# Notebook: a helical minibinder against a bacterial acyl carrier protein

## The target and its site

The target is a bacterial acyl carrier protein, possibly a single domain of a longer chain. Proteins of this family carry growing acyl chains between enzymes.

Target sequence: MRSAVFRLVGNAISELNEELGYQELDKISEDTRLLGGDAGLDSLSLVALIVAIEEDVQEAFGRPVTLADERAMSRKNSPYRSVGALVDFIVELLEGCRA

The binder is a minibinder of 94 residues, built from helices.

Starting design: SSRRAEEIEEAFEEALESQLEFMKRHFGMSPEEEEELRAAAEELIRDARELIEQGKFDELYKEVDRFLKRFVKDPEDRVFLLLKVYKALRPVMQ

Co-folded model of the target and the binder:
């Protein structure tokens, strides 16, 4: 599951890079920054990416996930900061750890 | 204004009101801070109506982000709140 989610997130970022011309995200790893830092997206671009990922996750796994969950605001490792954090949060939601 | 624009305006106002309640609960605002938030939100709603009527949705989201920067210091919290507004509008903007 996690590796499939990682590829899905990576594909969405690659599509965004092509559309918006962001070169800083062309080499995607666990530590790739999404928000903040030199390579980070602006807030609106990241919001658009997150919505695209939610749609792709629903299509791939047949389950809706909502990444705008209040738990995202309380976490020490925010899901909006890096690819790895986002992937971990998506896997957590798909596994249904919180009902 | 068109019926489509009115639907988008209503969705925006509803989403913004929901985010205001979340912000008050989550950030522990004083009555003075809540009043400042309310007044700024009313101004944002007026500006948003104009932007929606003009179809300027990128500018609308930039105005929401600017509003959030005024009251929310953590950029990750701002992404969360902006995402809520963005997702509320997508069904009515199709």
């Amino acid at each position: 599951m996690r590796s499939a989610v990682f590829r899905l997130v990576g594909n969405a970022i690659s599509e965004l890079n092509e559309e918006l011309g962001y070169q800083e995200l062309d080499k995607i790893s666990e530590d790739t920054r999404l928000l903040g830092g030199d390579a980070g997206l602006d807030s609106l671009s990241l919001v658009a990416l997150i919505v695209a990922i939610e749609e792709d996750v629903q299509e791939a796994f047949g389950r809706p996930v909502t990444l705008a969950d209040e738990r995202a605001m309380s976490r020490k490792n925010s899901p909006y900061r890096s690819v790895g954090a986002l992937v971990d949060f998506i896997v957590e939601l798909l596994e249904g750890c919180r009902a | 204004s068109s019926r489509r624009a009115e639907e988008i305006e209503e969705a925006f106002e509803e989403a913004l009101e929901s985010q205001l309640e979340f912000m008050k609960r989550h950030f522990g605002m004083s009555p003075e801070e809540e009043e400042e938030l309310r007044a700024a939100a009313e101004e944002l709603i007026r500006d948003a109506r104009e932007l929606i009527e003009q179809g300027k949705f990128d500018e609308l989201y930039k105005e929401v982000d600017r509003f959030l920067k005024r009251f929310v210091k953590d950029p990750e919290d701002r992404v969360f709140l902006l995402l809520k507004v963005y997702k509320a509008l997508r069904p009515v903007m199709q």

The site on the target is a groove between helices. Its floor is greasy (L44, L46, V47, I50, V51, with A68 and M73), its rim carries acids (E54, E55, D69, E70), and L35, S78 and Y80 line a loop-side edge. Helix 4 of the binder supplies most of the contacts: V79, F80, L82, L83 and Y86 pack into the groove, while K84, K87 and R90 reach polar or acidic partners. From helix 1, F22, R25 and H26 meet the target's E70 and M73, and Y61 on helix 3 rests on L44.

Everything said here about binding rests on computed structures and computed outcomes, not on measurement. Whether any of these designs really binds is unknown.

## Binder position 80 and its surroundings

The thing to know about the joint substitution R25H, P75A, F80Y and K84S is that it is predicted to weaken the interaction with the target. On helix 1, R25 gives up its salt bridge to the target's E70, and H25 finds no steady partner. On helix 4, K84 loses its hydrogen bond to the backbone of A68, and S84 only grazes that residue. Y80 keeps A68, D69 and M73 but not E70, and position 75 touches L35 only lightly either way. The lost basic side chains probably matter, though the four changes are not separated. The starting design remains the best so far.

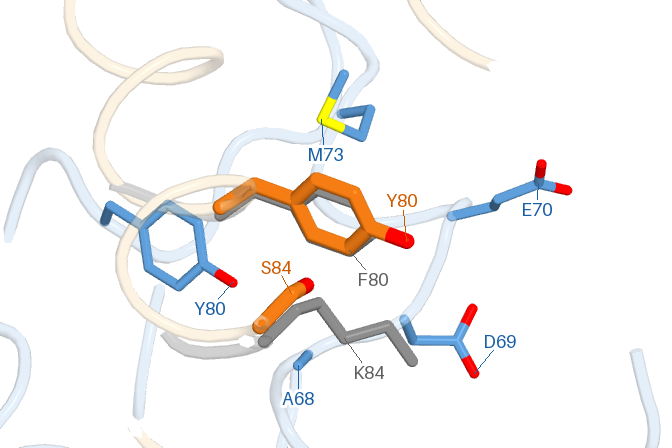
Close-up of F80Y and K84S on the binder, old side chains gray and new ones orange, with target residues A68, D69, E70, M73 and Y80 in blue. In every panel, a dashed line is a polar contact in that particular model; the discussion ignores those that don't recur across predictions.

If F80Y is introduced alone, the expected verdict for binding is no change. The tyrosine on helix 4 packs on the same five target residues as the phenylalanine: A68, D69, E70, M73 and the target's own Y80. Both side chains are large and aromatic, which likely explains the tie. The starting design still stands, and F80Y looks an unlikely cause of the previous loss.

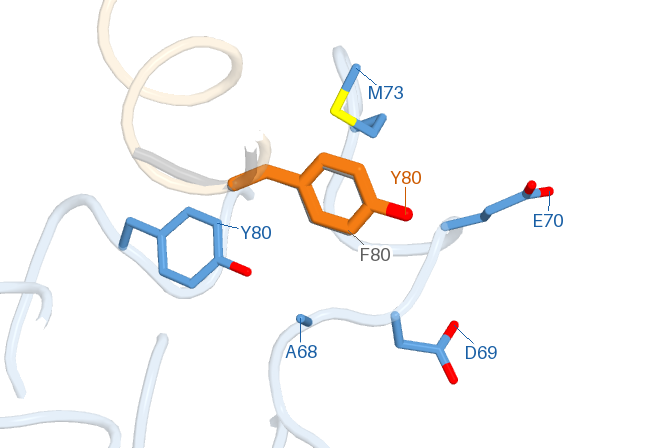
Close-up of F80Y on the binder, with target residues A68, D69, E70, M73 and Y80.

## Helix 1, opposite E70 and M73

The predicted outcome of H26Y with Y61L for engagement of the target is no change. On helix 1, Y26 still packs on M73 and adds a hydrogen bond to that residue's backbone. On helix 3, L61 still packs on L44, though the neighboring Y86 lets go of L44. The gain and the loss may cancel, but the pair cannot say which substitution does what. Neither is carried forward.

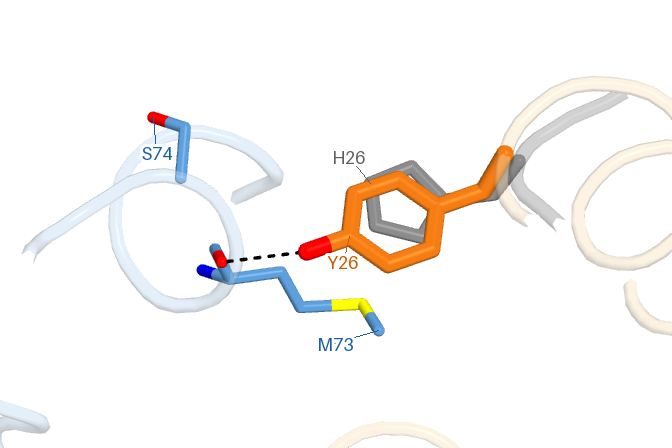
Close-up of H26Y on the binder, with target residues M73 and S74.

Modelled the R25K variant; predicted verdict, inconsequential. R25 on helix 1 makes a salt bridge with the target's E70, whereas K25 holds no steady contact, and K84 loses its hydrogen bond to the backbone of A68. Lysine keeps the positive charge near an acidic rim, which may be enough here. The starting design stays the best.

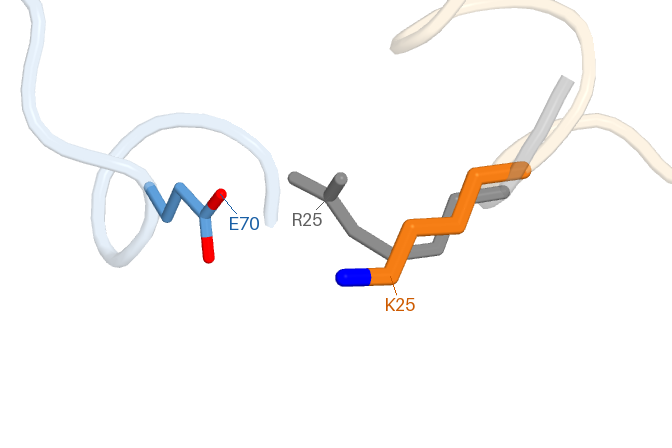
Close-up of R25K on the binder, with target residue E70.

## Helix 4 across the groove

Mutant V79Y; target binding is predicted to be diminished. V79 sits on helix 4 against L35, S43, L46 and the target's Y80. Tyrosine keeps all of these and adds V47 and I50, so the position itself gains contacts. The cost appears nearby: K84 loses both its packing and its hydrogen bond at A68, and Y86 leaves L44, although L82 picks L44 up. The larger side chain probably disturbs its neighbors. V79 is kept.

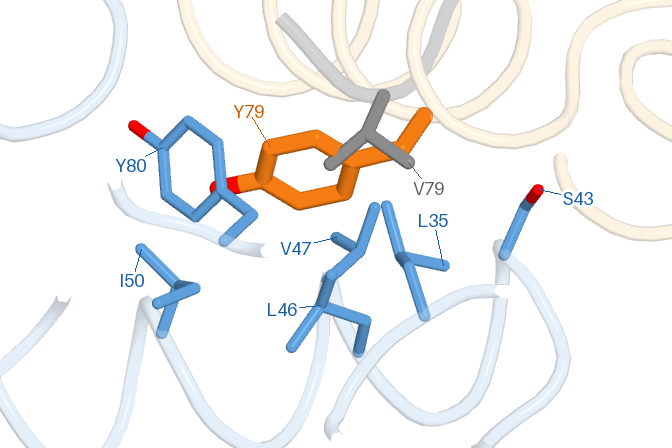
Close-up of V79Y on the binder, with target residues L35, S43, L46, V47, I50 and Y80.

The thing to know about the combination H26Y, D65Q, D77H and F80Y is that it is predicted to strengthen the interaction with the target. Y26 on helix 1 and H77 on helix 4 each keep their packing on M73 and add a hydrogen bond to its backbone. Q65, on helix 3, grazes S43 and L44 where D65 grazed S43 alone, and Y80 repeats the contacts of F80. The added polar contacts at M73 are a plausible reason, but no single substitution can claim the gain. All four are carried forward in the new best design.

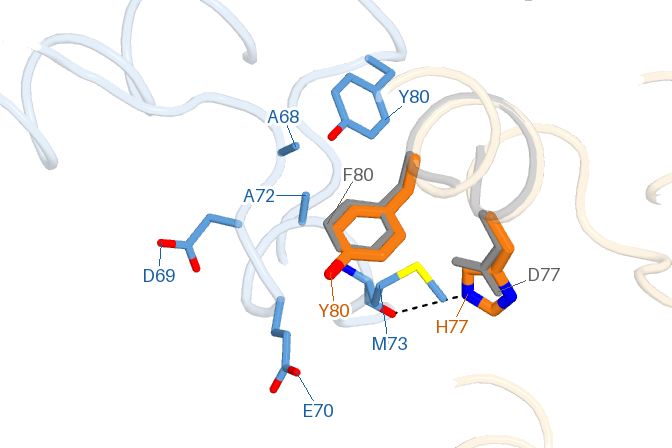
Close-up of F80Y and D77H on the binder, with target residues A68, D69, E70, A72, M73 and Y80.

## The far end of helix 4, near E55

If Y26N and R90E are introduced together, the expected verdict for binding is impairment. N26 loses both the packing and the hydrogen bond at M73. At the end of helix 4, R90 packs on V51 and pairs with the target's E55, while E90 places a negative charge close to that same acid. F22 also loses E70 and M73, and H77 loses its hydrogen bond, outweighing small gains by Q65, E76 and V79. Like charges at E55 probably hurt, but the damage at position 26 is mixed in. The best design is unchanged.

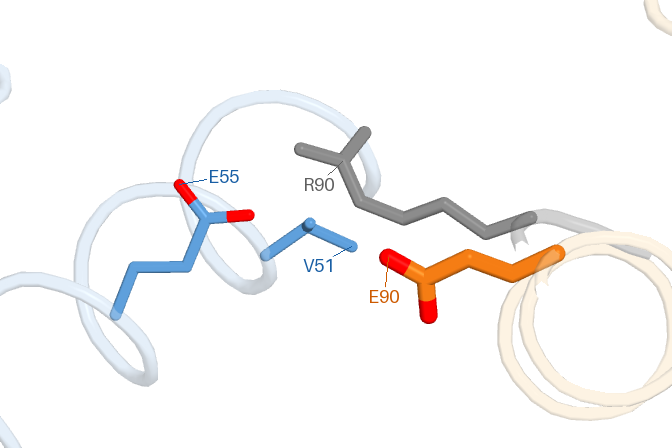
Close-up of R90E on the binder, with target residues V51 and E55.

The predicted outcome of R90H for engagement of the target is no change. Histidine only grazes V51 and E55, so the packing and the salt bridge of R90 both fade. That suggests the salt bridge is not essential at this end of helix 4. R90 stays in the best design.

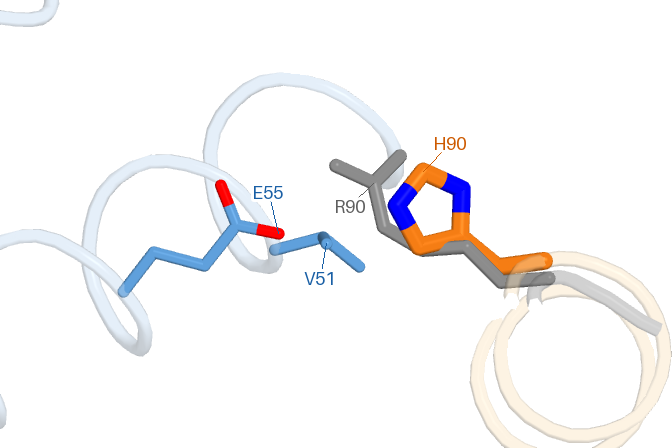
Close-up of R90H on the binder, with target residues V51 and E55.

## The aromatic position and the loop-side edge

Modelled the Y80G variant; predicted verdict, strongly detrimental. Y80 on helix 4 packs on A68, D69, E70, M73 and the target's Y80. G80 has no side chain to do so and merely brushes A68, M73 and Y80. L81 gains packing on M73, which does not make up the difference. As this is a single substitution, the large loss belongs to it, most likely through the missing bulk. Y80 is retained.

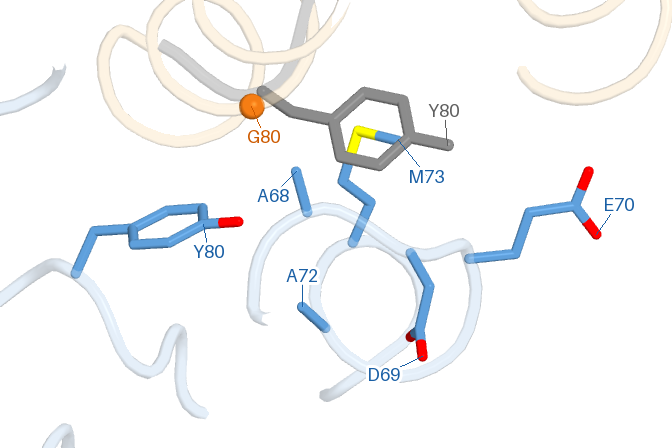
Close-up of Y80G on the binder, with target residues A68, D69, E70, A72, M73 and Y80.

Mutant E76W; target binding is predicted to be preserved. E76 lies on helix 4 at the loop-side edge, packing on L35 and S78 and forming a salt bridge with the target's R81. W76 gives up that charge pair but packs on L35, S78, Y80 and R81. Broader packing may roughly repay the lost salt bridge. E76 remains in the best design.

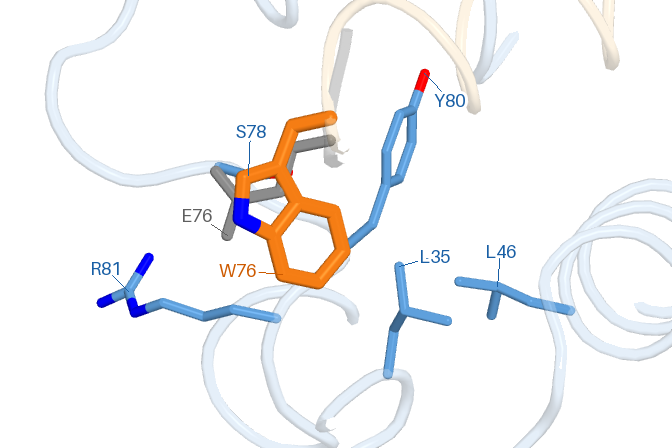
Close-up of E76W on the binder, with target residues L35, L46, S78, Y80 and R81.

The thing to know about Y80M with L83W is that the pair is predicted to weaken the interaction with the target severely. M80 still packs on D69, E70 and M73 but drops A68 and the target's Y80. On the same helix, L83 packs on V47, I50 and A68. W83 gives up I50, reaches E54 and T66, and hydrogen-bonds to E54. Meanwhile Y26 loses all its contact with M73, and F22 leaves it too. The larger tryptophan may displace its surroundings, but the two substitutions are not separated. The best design is unchanged.

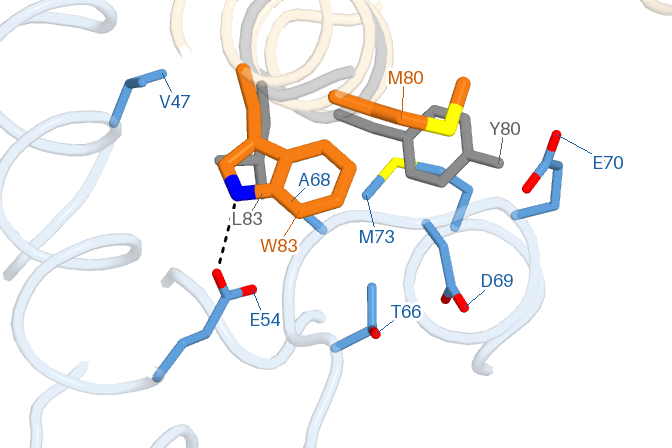
Close-up of L83W and Y80M on the binder, with target residues V47, E54, T66, A68, D69, E70 and M73.

If Q19N and E76G are introduced, the expected verdict for binding is improvement. Position 19 on helix 1 has no steady target contact before or after. At position 76, glycine loses the salt bridge to R81 and only grazes L35, S78 and Y80. P75 gains packing on L35, while V79 loses it and K84 loses its hydrogen bond at A68. The contacts do not explain this gain, and the two changes are not separated. Both are carried forward in the new best design.

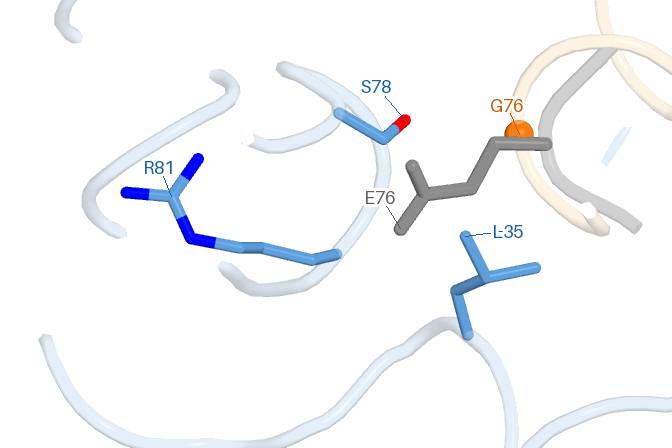
Close-up of E76G on the binder, with target residues L35, S78 and R81.

## Charge and bulk along the helical face

The predicted outcome of E10R, K69E, Y80F and R90E for engagement of the target is a loss. Positions 10 and 69, on helices 1 and 3, make no steady contact in either version. F80 keeps the packing of Y80 on A68, D69, E70 and M73. E90 again trades a salt bridge with the target's E55 for a like charge beside it, and Y86 drops A48. Charge repulsion at E55 is the likeliest reason, though not an isolated one. The best design stands.

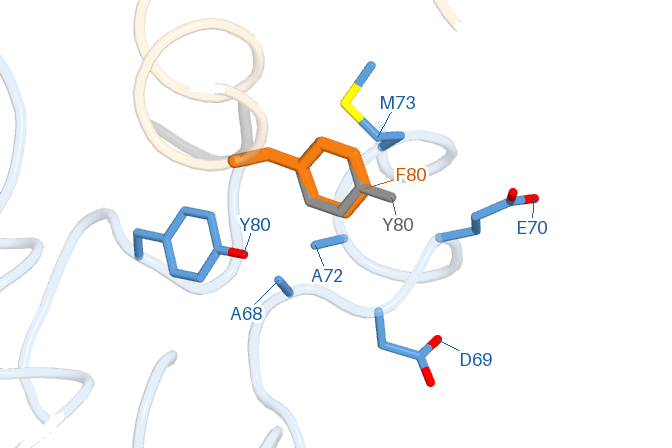
Close-up of Y80F on the binder, with target residues A68, D69, E70, A72, M73 and Y80.

Modelled the variant with F22L, P31K, R46A and R90E; predicted verdict, inconsequential. L22 on helix 1 only grazes E70, whereas F22 packs on E70 and M73. Y26 shifts, gaining a hydrogen bond and packing at E70 plus packing on S74, but losing its hydrogen bond to the M73 backbone. Positions 31 and 46 on helix 2 touch nothing steadily. E90 again faces E55, P75 leaves L35 and Y86 leaves L44. The new contacts of Y26 may offset these losses. None of the four is carried forward.

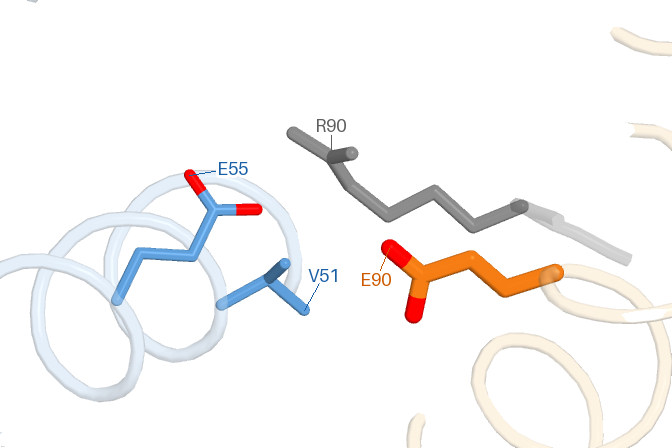
Close-up of R90E on the binder, with target residues V51 and E55.

Mutant R25K, now in the current best design; target binding is predicted to be preserved. Here R25 only grazes the target's E70, and K25 has no steady contact, so little is given up. The positive charge is also kept. R25 remains.

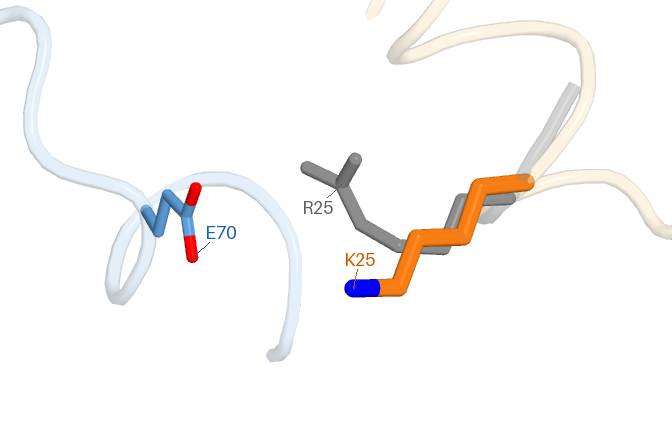
Close-up of R25K on the binder, with target residue E70.

The thing to know about F22I, Q65F, Y80V and K87S together is that they are predicted to weaken the interaction with the target severely. V80 packs only on M73 and the target's Y80, losing A68, D69 and E70. K87, on helix 4, gives up a salt bridge with E54 and a hydrogen bond to T66, and S87 just grazes V51 and E54. I22 keeps M73 but not E70, while F65 packs on S43. Lost bulk at 80 and lost charge at 87 are both plausible causes, not separated here. The best design is unchanged.

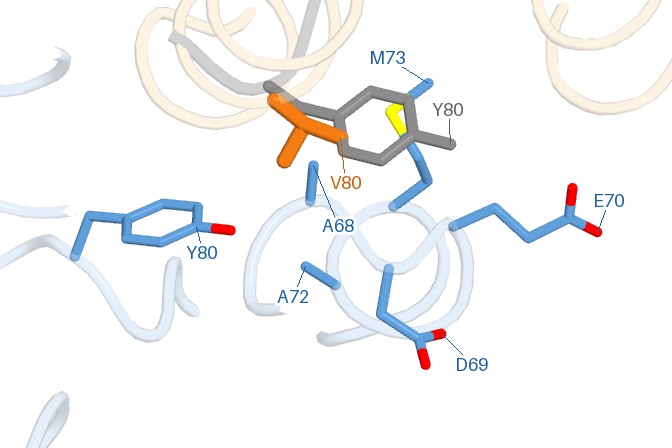
Close-up of Y80V on the binder, with target residues A68, D69, E70, A72, M73 and Y80.

## Positions 80, 90 and 22, revisited

If Y80F is introduced alone, the expected verdict for binding is no change. Phenylalanine packs on the same A68, D69, E70 and M73 as tyrosine. The hydroxyl group therefore seems to matter little, in either direction of the exchange. Y80 stays.

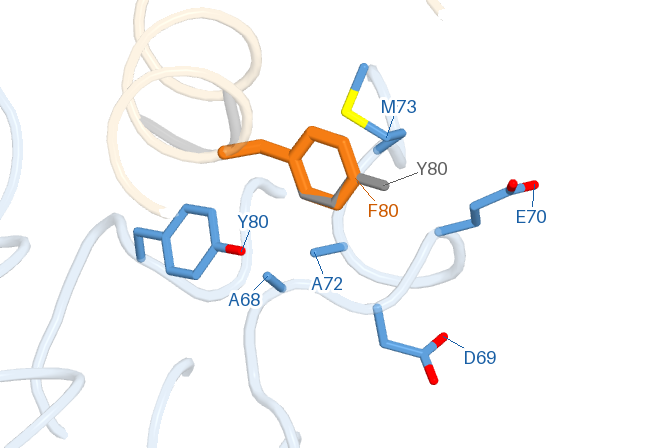
Close-up of Y80F on the binder, with target residues A68, D69, E70, A72, M73 and Y80.

The predicted outcome of R3P with R90M for engagement of the target is no change. Position 3 on helix 1 has no steady contact either way. M90 loses the salt bridge with E55 but keeps packing on V51, and a neutral side chain brings no repulsion. R90 stays in the best design.

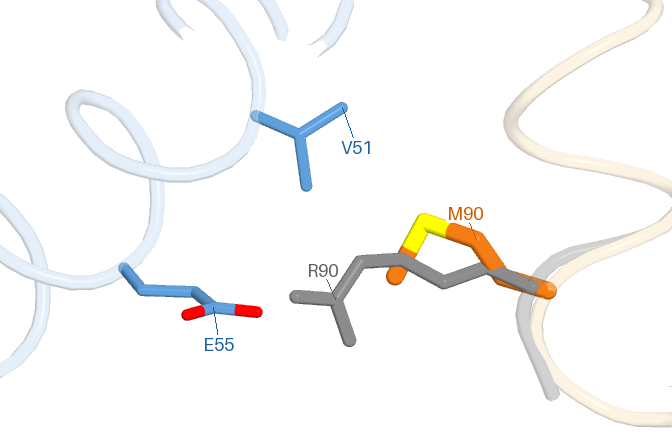
Close-up of R90M on the binder, with target residues V51 and E55.

Modelled the F22L variant; predicted verdict, beneficial. L22 on helix 1 keeps E70 and gives up M73, which F27 now packs on instead. Y26 gains S74 but loses its hydrogen bond to the M73 backbone, and V79 regains L35 as P75 leaves it. The smaller side chain may let its neighbors settle better, though the mixed contacts do not prove it. F22L is carried forward and completes the overall best design.

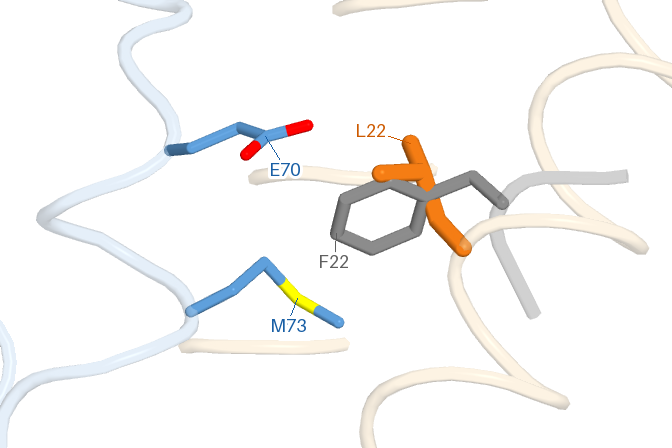
Close-up of F22L on the binder, with target residues E70 and M73.

Final design: SSRRAEEIEEAFEEALESNLELMKRYFGMSPEEEEELRAAAEELIRDARELIEQGKFDELYKEVQRFLKRFVKDPGHRVYLLLKVYKALRPVMQ

It differs from the start by Q19N, F22L, H26Y, D65Q, E76G, D77H and F80Y, and is predicted to bind far better.

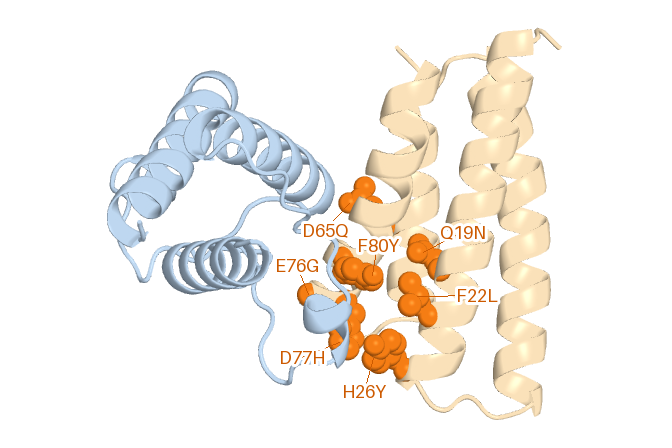
The whole final complex, target pale blue and binder pale orange, with side chains that differ from the start as orange spheres.

## What this target wants from a binder

The predictions favor a helix laid along the groove with a large aromatic side chain at binder position 80, over A68, D69, E70 and M73. Tyrosine and phenylalanine are interchangeable there, and glycine alone is very costly. Methionine and valine appear only in combinations that fare far worse.

Around it, leucine at 83 and valine at 79 suit the greasy floor. Tyrosine at 79 gains contacts yet is predicted to bind less well, so more contact is not always better. Tryptophan at 83 is in doubt, having been tried only alongside Y80M.

The acidic rim favors basic or neutral side chains. At 90, histidine is tolerated, as is methionine alongside a distant change, so the salt bridge with E55 looks optional. Glutamate there accompanies two losses and one tie, never alone, and is best avoided. At 25, lysine serves as well as arginine. Lysine at 87 is worth keeping for E54 and T66, although its loss was never tested singly.

Near M73, tyrosine at 26 and histidine at 77 belong to a favorable combination, and leucine at 22 is favored over phenylalanine on its own. At 76, tryptophan matches glutamate, while glycine comes with a gain, shared with Q19N, that the contacts leave unexplained.